Side-chain swaps in a minibinder for DNA polymerase III subunit chi

The target was DNA polymerase III subunit chi from Gammaproteobacteria: MKQLMTNIIFYRIKGDYDSLLLFTCQLTAKAYKKNFSVLINTPDEDTSNKIDEKLWGFEPTAFIPHHIESAPSSSIAINHDHKPGIHDHLLINLSDVSTPKWFSRFKEVIEIVHDGKEVIDSKRKQYSFYRNRGYPIAYYDLTETN

The starting binder, which served as the first template, was: NEELRRLLRQMAELKKEYRRLLKRLQRHIAESGGDDDDEEARRLRRMMKEVVEEYEEVEEEYEEVARQ

Predicted structure:
Amino acid sequence: MKQLMTNIIFYRIKGDYDSLLLFTCQLTAKAYKKNFSVLINTPDEDTSNKIDEKLWGFEPTAFIPHHIESAPSSSIAINHDHKPGIHDHLLINLSDVSTPKWFSRFKEVIEIVHDGKEVIDSKRKQYSFYRNRGYPIAYYDLTETN
Amino acid sequence: NEELRRLLRQMAELKKEYRRLLKRLQRHIAESGGDDDDEEARRLRRMMKEVVEEYEEVEEEYEEVARQ
């Protein structure tokens, strides 16, 4: 029961869509160093392409092997076709509309809330979805900086 | 500082090589009807693994020089 429950993590960050993309790259880099399998779920092909390109170049000394959709051998996948594939440790959900029905196959799910008003409303609904189903939720507010 | 710039260029070139190999692998799989376990696919994956290992070596050298 408790060891099989997916852990839900919400990050509240400052900024907009570009901040979301950068934060996602930073999370992915940390997960890669821990040898986690990661699926980045995106709402559309445009977002997938933007994450793909940013992962290649956001830091000159970062190398994060990854792929979109097809079945290469990397531990990081980006996907907008709403299928989980073979990855099973970390789901980073960049969709503001819905939670993938298969989210519970992952050990951890990360939801990210940036300053977009529609994003805040959507992610509040996603929070309630997880809470009402009894998933453990951690919430980290990263907007307080000095 | 010239040494660090050289190492950064090497890292960038290795990323480009990995991306080229990945595109070749994806094209090969698409042309093979989704078969990702033939000899060519295995060869490309080995080359990709070698690029990752080489990158890790260059990255270690970069970190060593940067500490000086």

All structures and outcomes described here were predicted by computation, and none was measured.

Trial 1 made the swap Leu22Asn in the binder's first helix, where leucine rested against target His67 and Pro72. The ranking was essentially unchanged, and the template was kept. Asparagine only grazed target His66, His67 and Ser73, which suggested that the leucine's packing contributed little at this stage.

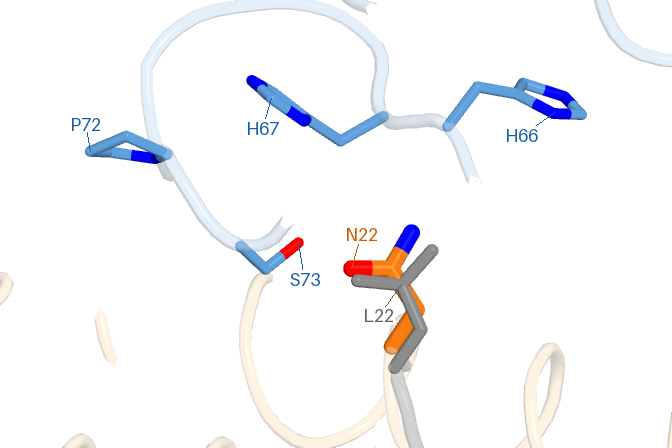
Leu22Asn near target His66, His67, Pro72 and Ser73, with the old side chain gray, the new one orange and target residues blue. Only one of the repeated predictions is pictured each time, with dashes for its possible hydrogen bonds; some don't hold up in repeat predictions, and the text doesn't count them.

Trial 2 tested Arg19Gly + Glu59Gln. Arg19 formed a salt bridge with target Glu53 and lay against target Trp56, while binder Glu59, in the second helix, brushed target Thr61. The pair was computed to be unfavorable. Neither new residue could be placed reliably. Glycine gives up both charge and packing and tends to destabilize helices, making it the likelier cause.

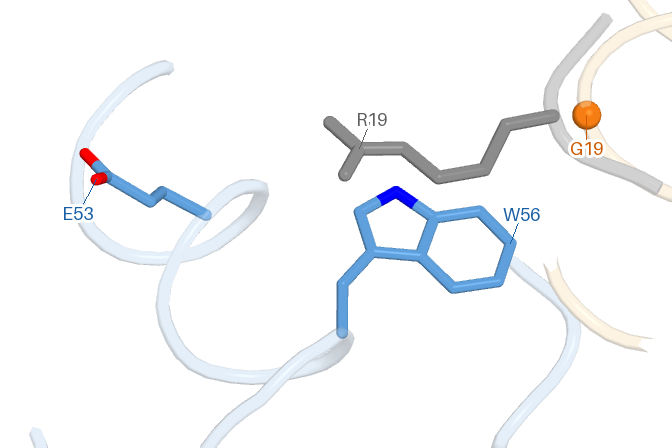
Arg19Gly beside target Glu53 and Trp56.

Trial 3 introduced Arg45Met in the second helix, where arginine hydrogen-bonded to the backbone of target Ala71 and touched target Ser73. The variant ranked higher and became the template. Methionine packed against target Pro72 and Ser73, although binder Lys15 lost its bond to target Pro60 and binder Leu25 its packing with target Pro72. A flexible nonpolar chain plausibly suited the proline ring in this template.

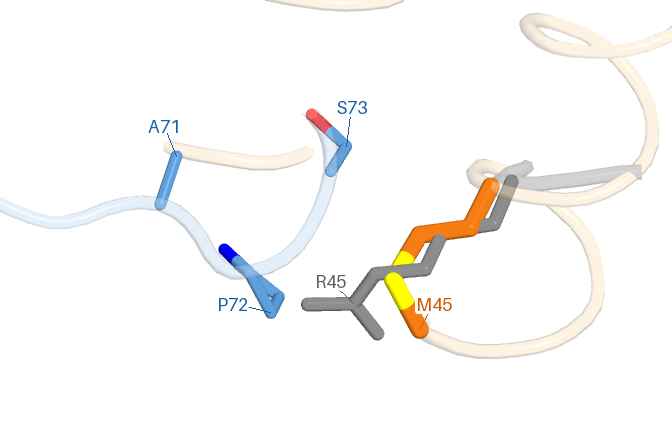
Arg45Met with target Ala71, Pro72 and Ser73.

Trial 4 changed neighbors in the first helix, Tyr18His + Arg19Met. Tyr18 lay against target Trp56, Phe63 and Pro65, and Arg19 engaged target Glu53 and Trp56. The predicted effect was strongly negative. No dependable binding geometry emerged. A smaller, more polar ring and the loss of a positive charge could each have done harm.

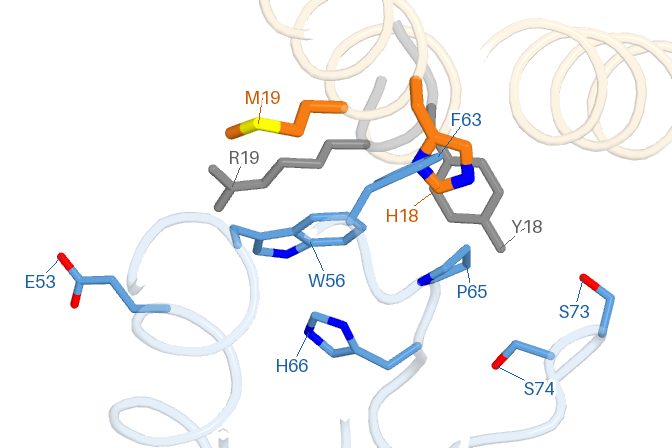
Tyr18His + Arg19Met facing target Glu53, Trp56, Phe63 and Pro65.

Trial 5 combined Met45Gln + Tyr55Leu in the second helix. Met45 covered target Pro72 and Ser73, while Tyr55 hydrogen-bonded to the backbone of target Thr61 and touched target Phe63. The result was inferior by the score. Glutamine only skimmed Pro72, and leucine kept the Phe63 contact without the hydrogen bond. Binder Lys15 also traded a backbone bond with target Glu59 for one with target Pro60. Thinner contact at either swapped position could explain the decline.

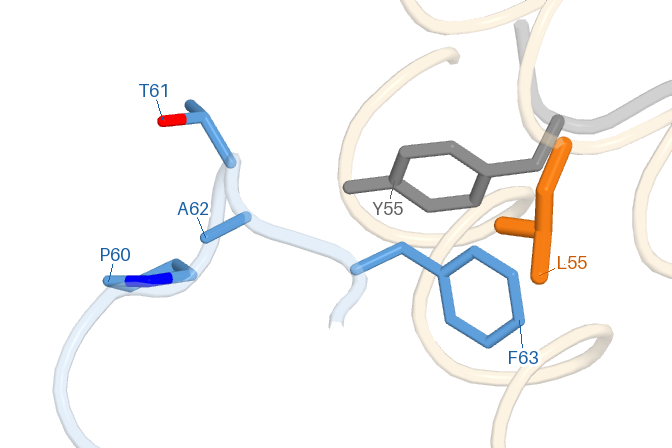
Tyr55Leu beside target Pro60, Thr61, Ala62 and Phe63.

Trial 6 applied Tyr18His + Met45Val, replacing the ring on target Trp56, Phe63 and Pro65 and the chain on target Pro72 and Ser73. This design ranked far lower, and its placement on the target was uncertain. The histidine shared with trial 4 cast suspicion on position 18, though valine, shorter than methionine and less suited to a helix, may have added to the loss.

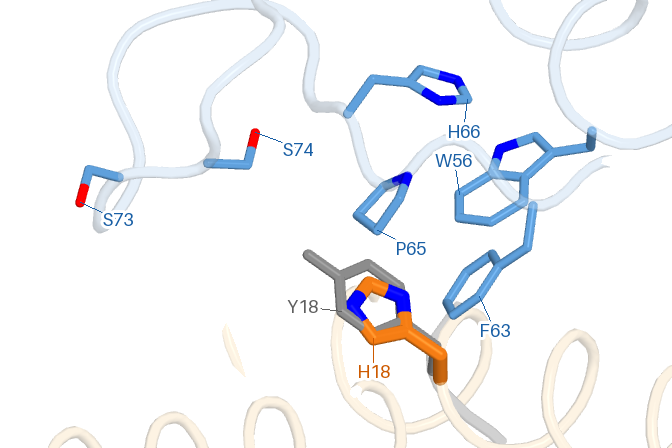
Tyr18His with target Trp56, Phe63 and Pro65.

Trial 7 made Leu8His + Lys15Glu in the first helix. Leu8 touched target Pro60. Lys15 hydrogen-bonded to the backbone of target Trp56, Glu59 and Ala62 and lay along target Phe63. The variant was expected to be a much weaker binder, and its new contacts could not be assigned. Lysine can donate hydrogen bonds to several carbonyl oxygens at once, whereas glutamate would probably repel them. The histidine's share remained unknown.

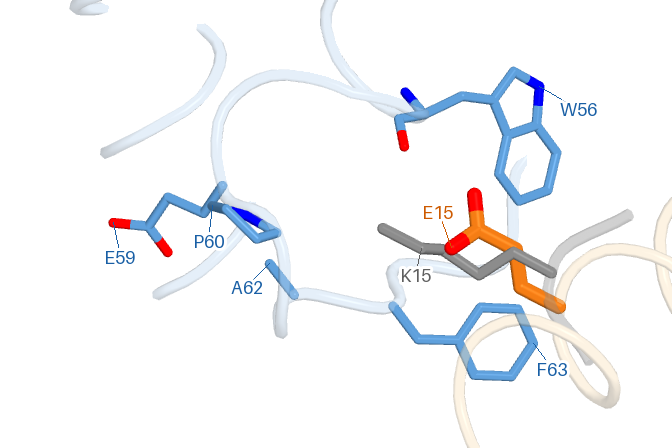
Lys15Glu among target Trp56, Glu59, Pro60, Ala62 and Phe63.

Trial 8 tested Val52Ile + Tyr55Phe in the second helix. Both old residues touched target Phe63, and the tyrosine also bonded to the backbone of target Thr61. The pair was computed to be favorable and entered the template. Isoleucine reached target Pro65 as well as Phe63, phenylalanine lay across target Thr61, Ala62 and Phe63, and binder Lys15 gained packing with target Trp56. Broader nonpolar contact apparently outweighed the lost hydrogen bond, though neither swap could be credited alone.

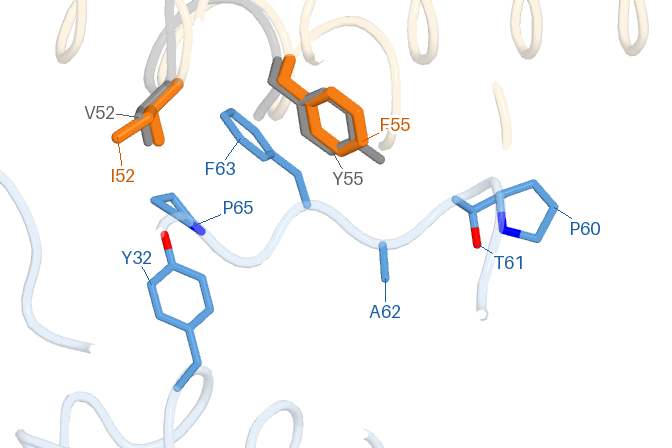
Val52Ile + Tyr55Phe near target Thr61, Ala62, Phe63 and Pro65.

Trial 9 joined Met11Ser + Tyr18Phe in the first helix, where Met11 contacted target Thr61 and Tyr18 met target Trp56, Phe63 and Pro65. The design ranked far below the template and gave no trustworthy model of the complex. Since phenylalanine keeps the ring, the loss may have come from the missing tyrosine hydroxyl, the shortened side chain at position 11, or both.

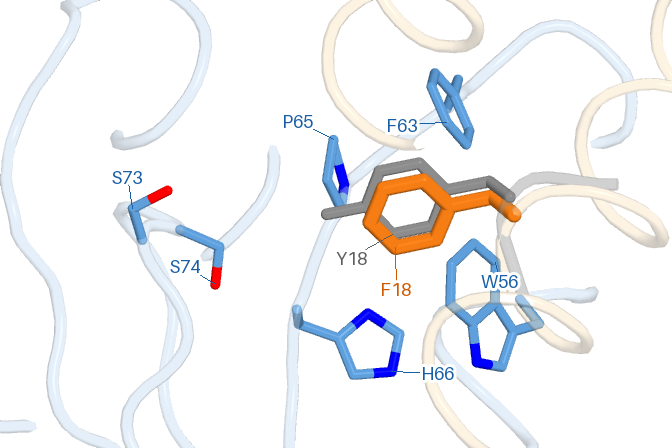
Tyr18Phe facing target Trp56, Phe63 and Pro65.

Trial 10 made Tyr18Phe + Phe55Leu. The two old rings shared target Phe63, with Tyr18 also touching target Trp56 and Pro65, and Phe55 target Thr61 and Ala62. The predicted effect was sharply negative, and the contacts were left unresolved. A second large drop with Phe18 hinted that the hydroxyl mattered, but the tyrosine's contacts did not show why, and Leu55 had also appeared in a lower-ranked design.

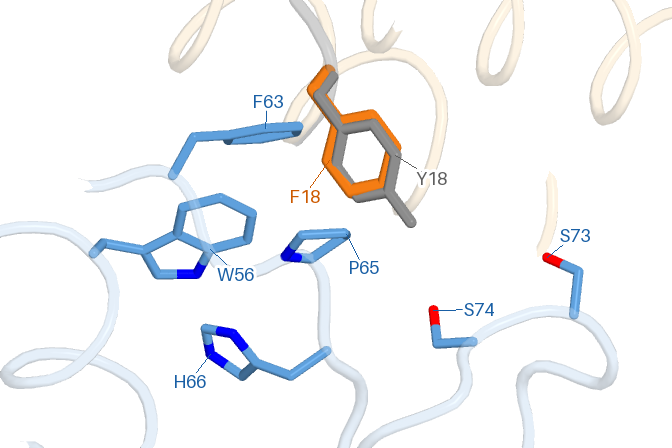
Tyr18Phe with target Trp56, Phe63, Pro65 and His66.

Trial 11 introduced Arg19Leu + Leu25Val in the first helix. Arg19 paired with target Glu53 and leaned on target Trp56, while Leu25 only brushed target Pro72. The variant was markedly inferior by the score. Leu19 kept the Trp56 contact and Val25 packed against Pro72, but the salt bridge was gone. Binder Lys15, Leu22 and Phe55 also lost packing with target Trp56, His67 and Ala62, respectively. Nonpolar contact at position 19 seemed a poor substitute for charge pairing.

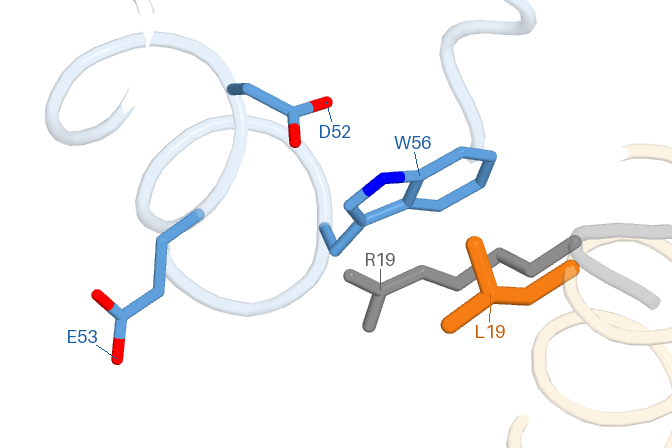
Arg19Leu beside target Asp52, Glu53 and Trp56.

Trial 12 tested Met45Arg + Val51Ala in the second helix, where Met45 rested on target Pro72 and Ser73 and Val51 grazed target Phe63. The predicted effect was roughly neutral, so the template stood. Arginine and alanine made only light contact with those same partners. Given trial 3, either alanine offset the return to arginine or methionine mattered less in this template.

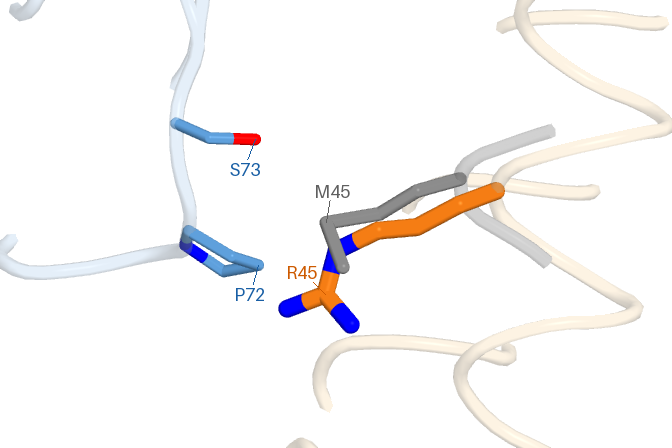
Met45Arg near target Pro72 and Ser73.

Trial 13 combined Tyr18Ala + Leu22Tyr. Tyr18 sat against target Trp56, Phe63 and Pro65, and Leu22, a helical turn away, against target His67. The pair was computed to be highly unfavorable, with no reliable bound arrangement. Alanine probably left a gap over the target's nonpolar patch that a tyrosine farther along the helix could not fill.

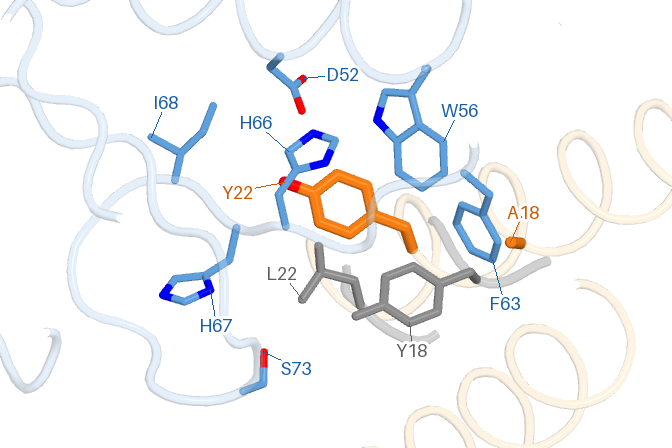
Tyr18Ala + Leu22Tyr with target Trp56, Phe63, His66 and His67.

Trial 14 made one swap in each helix, Leu14Phe + Glu59Lys. Leu14 had no persistent target contact, and binder Glu59 lightly touched target Thr61. The variant was expected to be a stronger binder and became the template. Lys59 packed against Thr61 and hydrogen-bonded to its backbone, while Phe14 just reached target Phe63. Offering a donor to a backbone carbonyl was the more evident explanation, although the swaps were not tested separately.

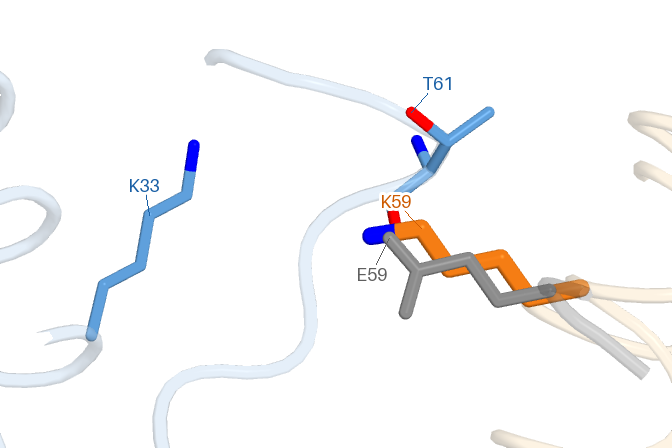
Binder Glu59Lys near target Lys33 and Thr61.

Trial 15 applied Met11Asn + Lys15Trp. Met11 touched target Thr61, while Lys15 bonded to the backbone of target Trp56, Glu59, Pro60 and Ala62 and packed against target Trp56 and Phe63. The design ranked much lower, and neither new side chain had a well-defined position. Bulky tryptophan probably could not reproduce lysine's network of bonds, and asparagine offered less nonpolar surface than methionine.

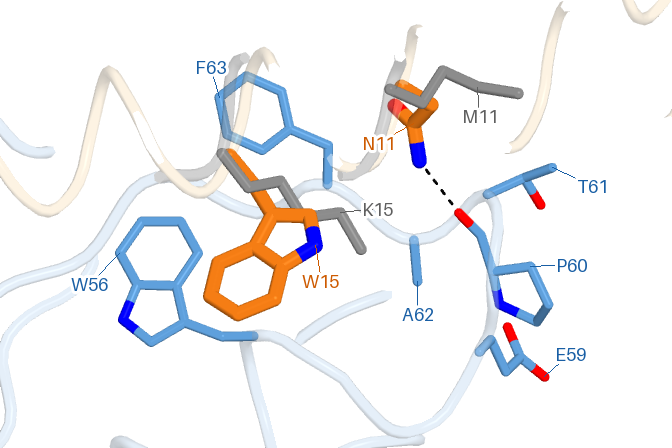
Met11Asn + Lys15Trp among target Trp56, Glu59, Pro60, Thr61, Ala62 and Phe63.

Trial 16 tested Tyr18Leu + Ile29Tyr in the first helix. Tyr18 spanned target Trp56, Phe63 and Pro65, and Ile29 touched target Pro72. By the score, the result was far inferior. Leu18 retained only Phe63, while Tyr29 stayed on Pro72. Binder Leu22 shifted from target His67 to Trp56, and binder Asp36 gained packing with Pro72 as binder Leu25 lost it. Leucine appeared unable to cover the patch that tyrosine had occupied.

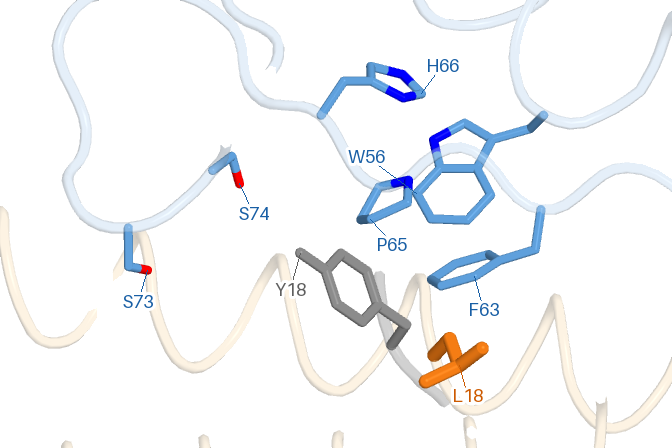
Tyr18Leu facing target Trp56, Phe63 and Pro65.

Trial 17 introduced Asp38Thr + Val51Ala. Asp38, in the loop between the binder's helices, had no lasting target contact, and Val51 skimmed target Phe63. The predicted effect was positive, and both swaps were kept. Thr38 likewise made no lasting contact, and Ala51 still only skimmed Phe63. Binder Asp36 gained packing with target Pro72, while binder Lys15 lost its bonds to target Glu59 and Pro60. These contacts did not clearly explain the gain.

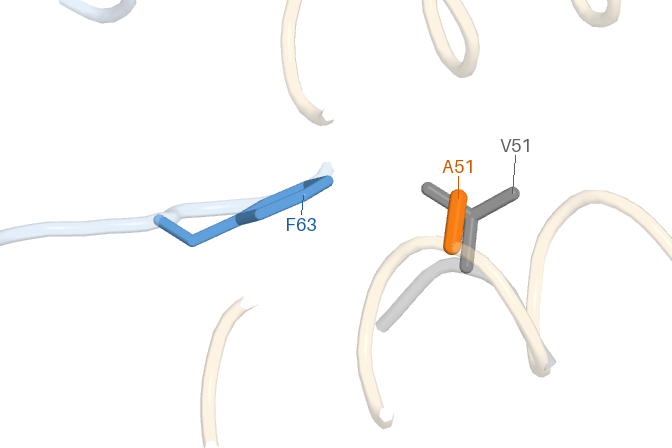
Val51Ala beside target Phe63.

The design from trial 17 was the best overall, ranking far higher than the start, with a confidently predicted interface. It carried Leu14Phe + Asp38Thr + Arg45Met + Val51Ala + Val52Ile + Tyr55Phe + Glu59Lys, and its sequence was: NEELRRLLRQMAEFKKEYRRLLKRLQRHIAESGGDDDTEEARRLMRMMKEAIEEFEEVKEEYEEVARQ

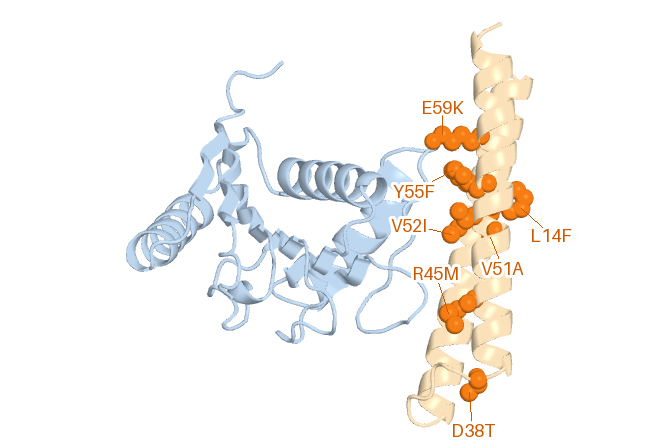
The final complex, with the target pale blue, the binder pale orange and side chains that differ from the start as orange spheres.

The predictions favored a binder built around target Trp56 and the loop from Glu59 to Pro65. On the binder's first helix, that meant lysine at 15 to bond to the target backbone, tyrosine at 18 to cover target Trp56, Phe63 and Pro65, and arginine at 19, which finally paired with both Asp52 and Glu53 of the target. On the second helix, they favored isoleucine at 52 together with phenylalanine at 55 around target Phe63, and lysine at 59, introduced with phenylalanine at 14, joining binder Met11 at target Thr61. Methionine at 45 suited target Pro72, although positions 45 and 22 showed some tolerance.

The predictions argued against shrinking binder Met11 to a polar residue, placing leucine at 55, or replacing Lys15, Tyr18 or Arg19, even with a swap as mild as Tyr18Phe. Those changes were only tested in pairs of swaps, but every design containing one ranked lower than its template.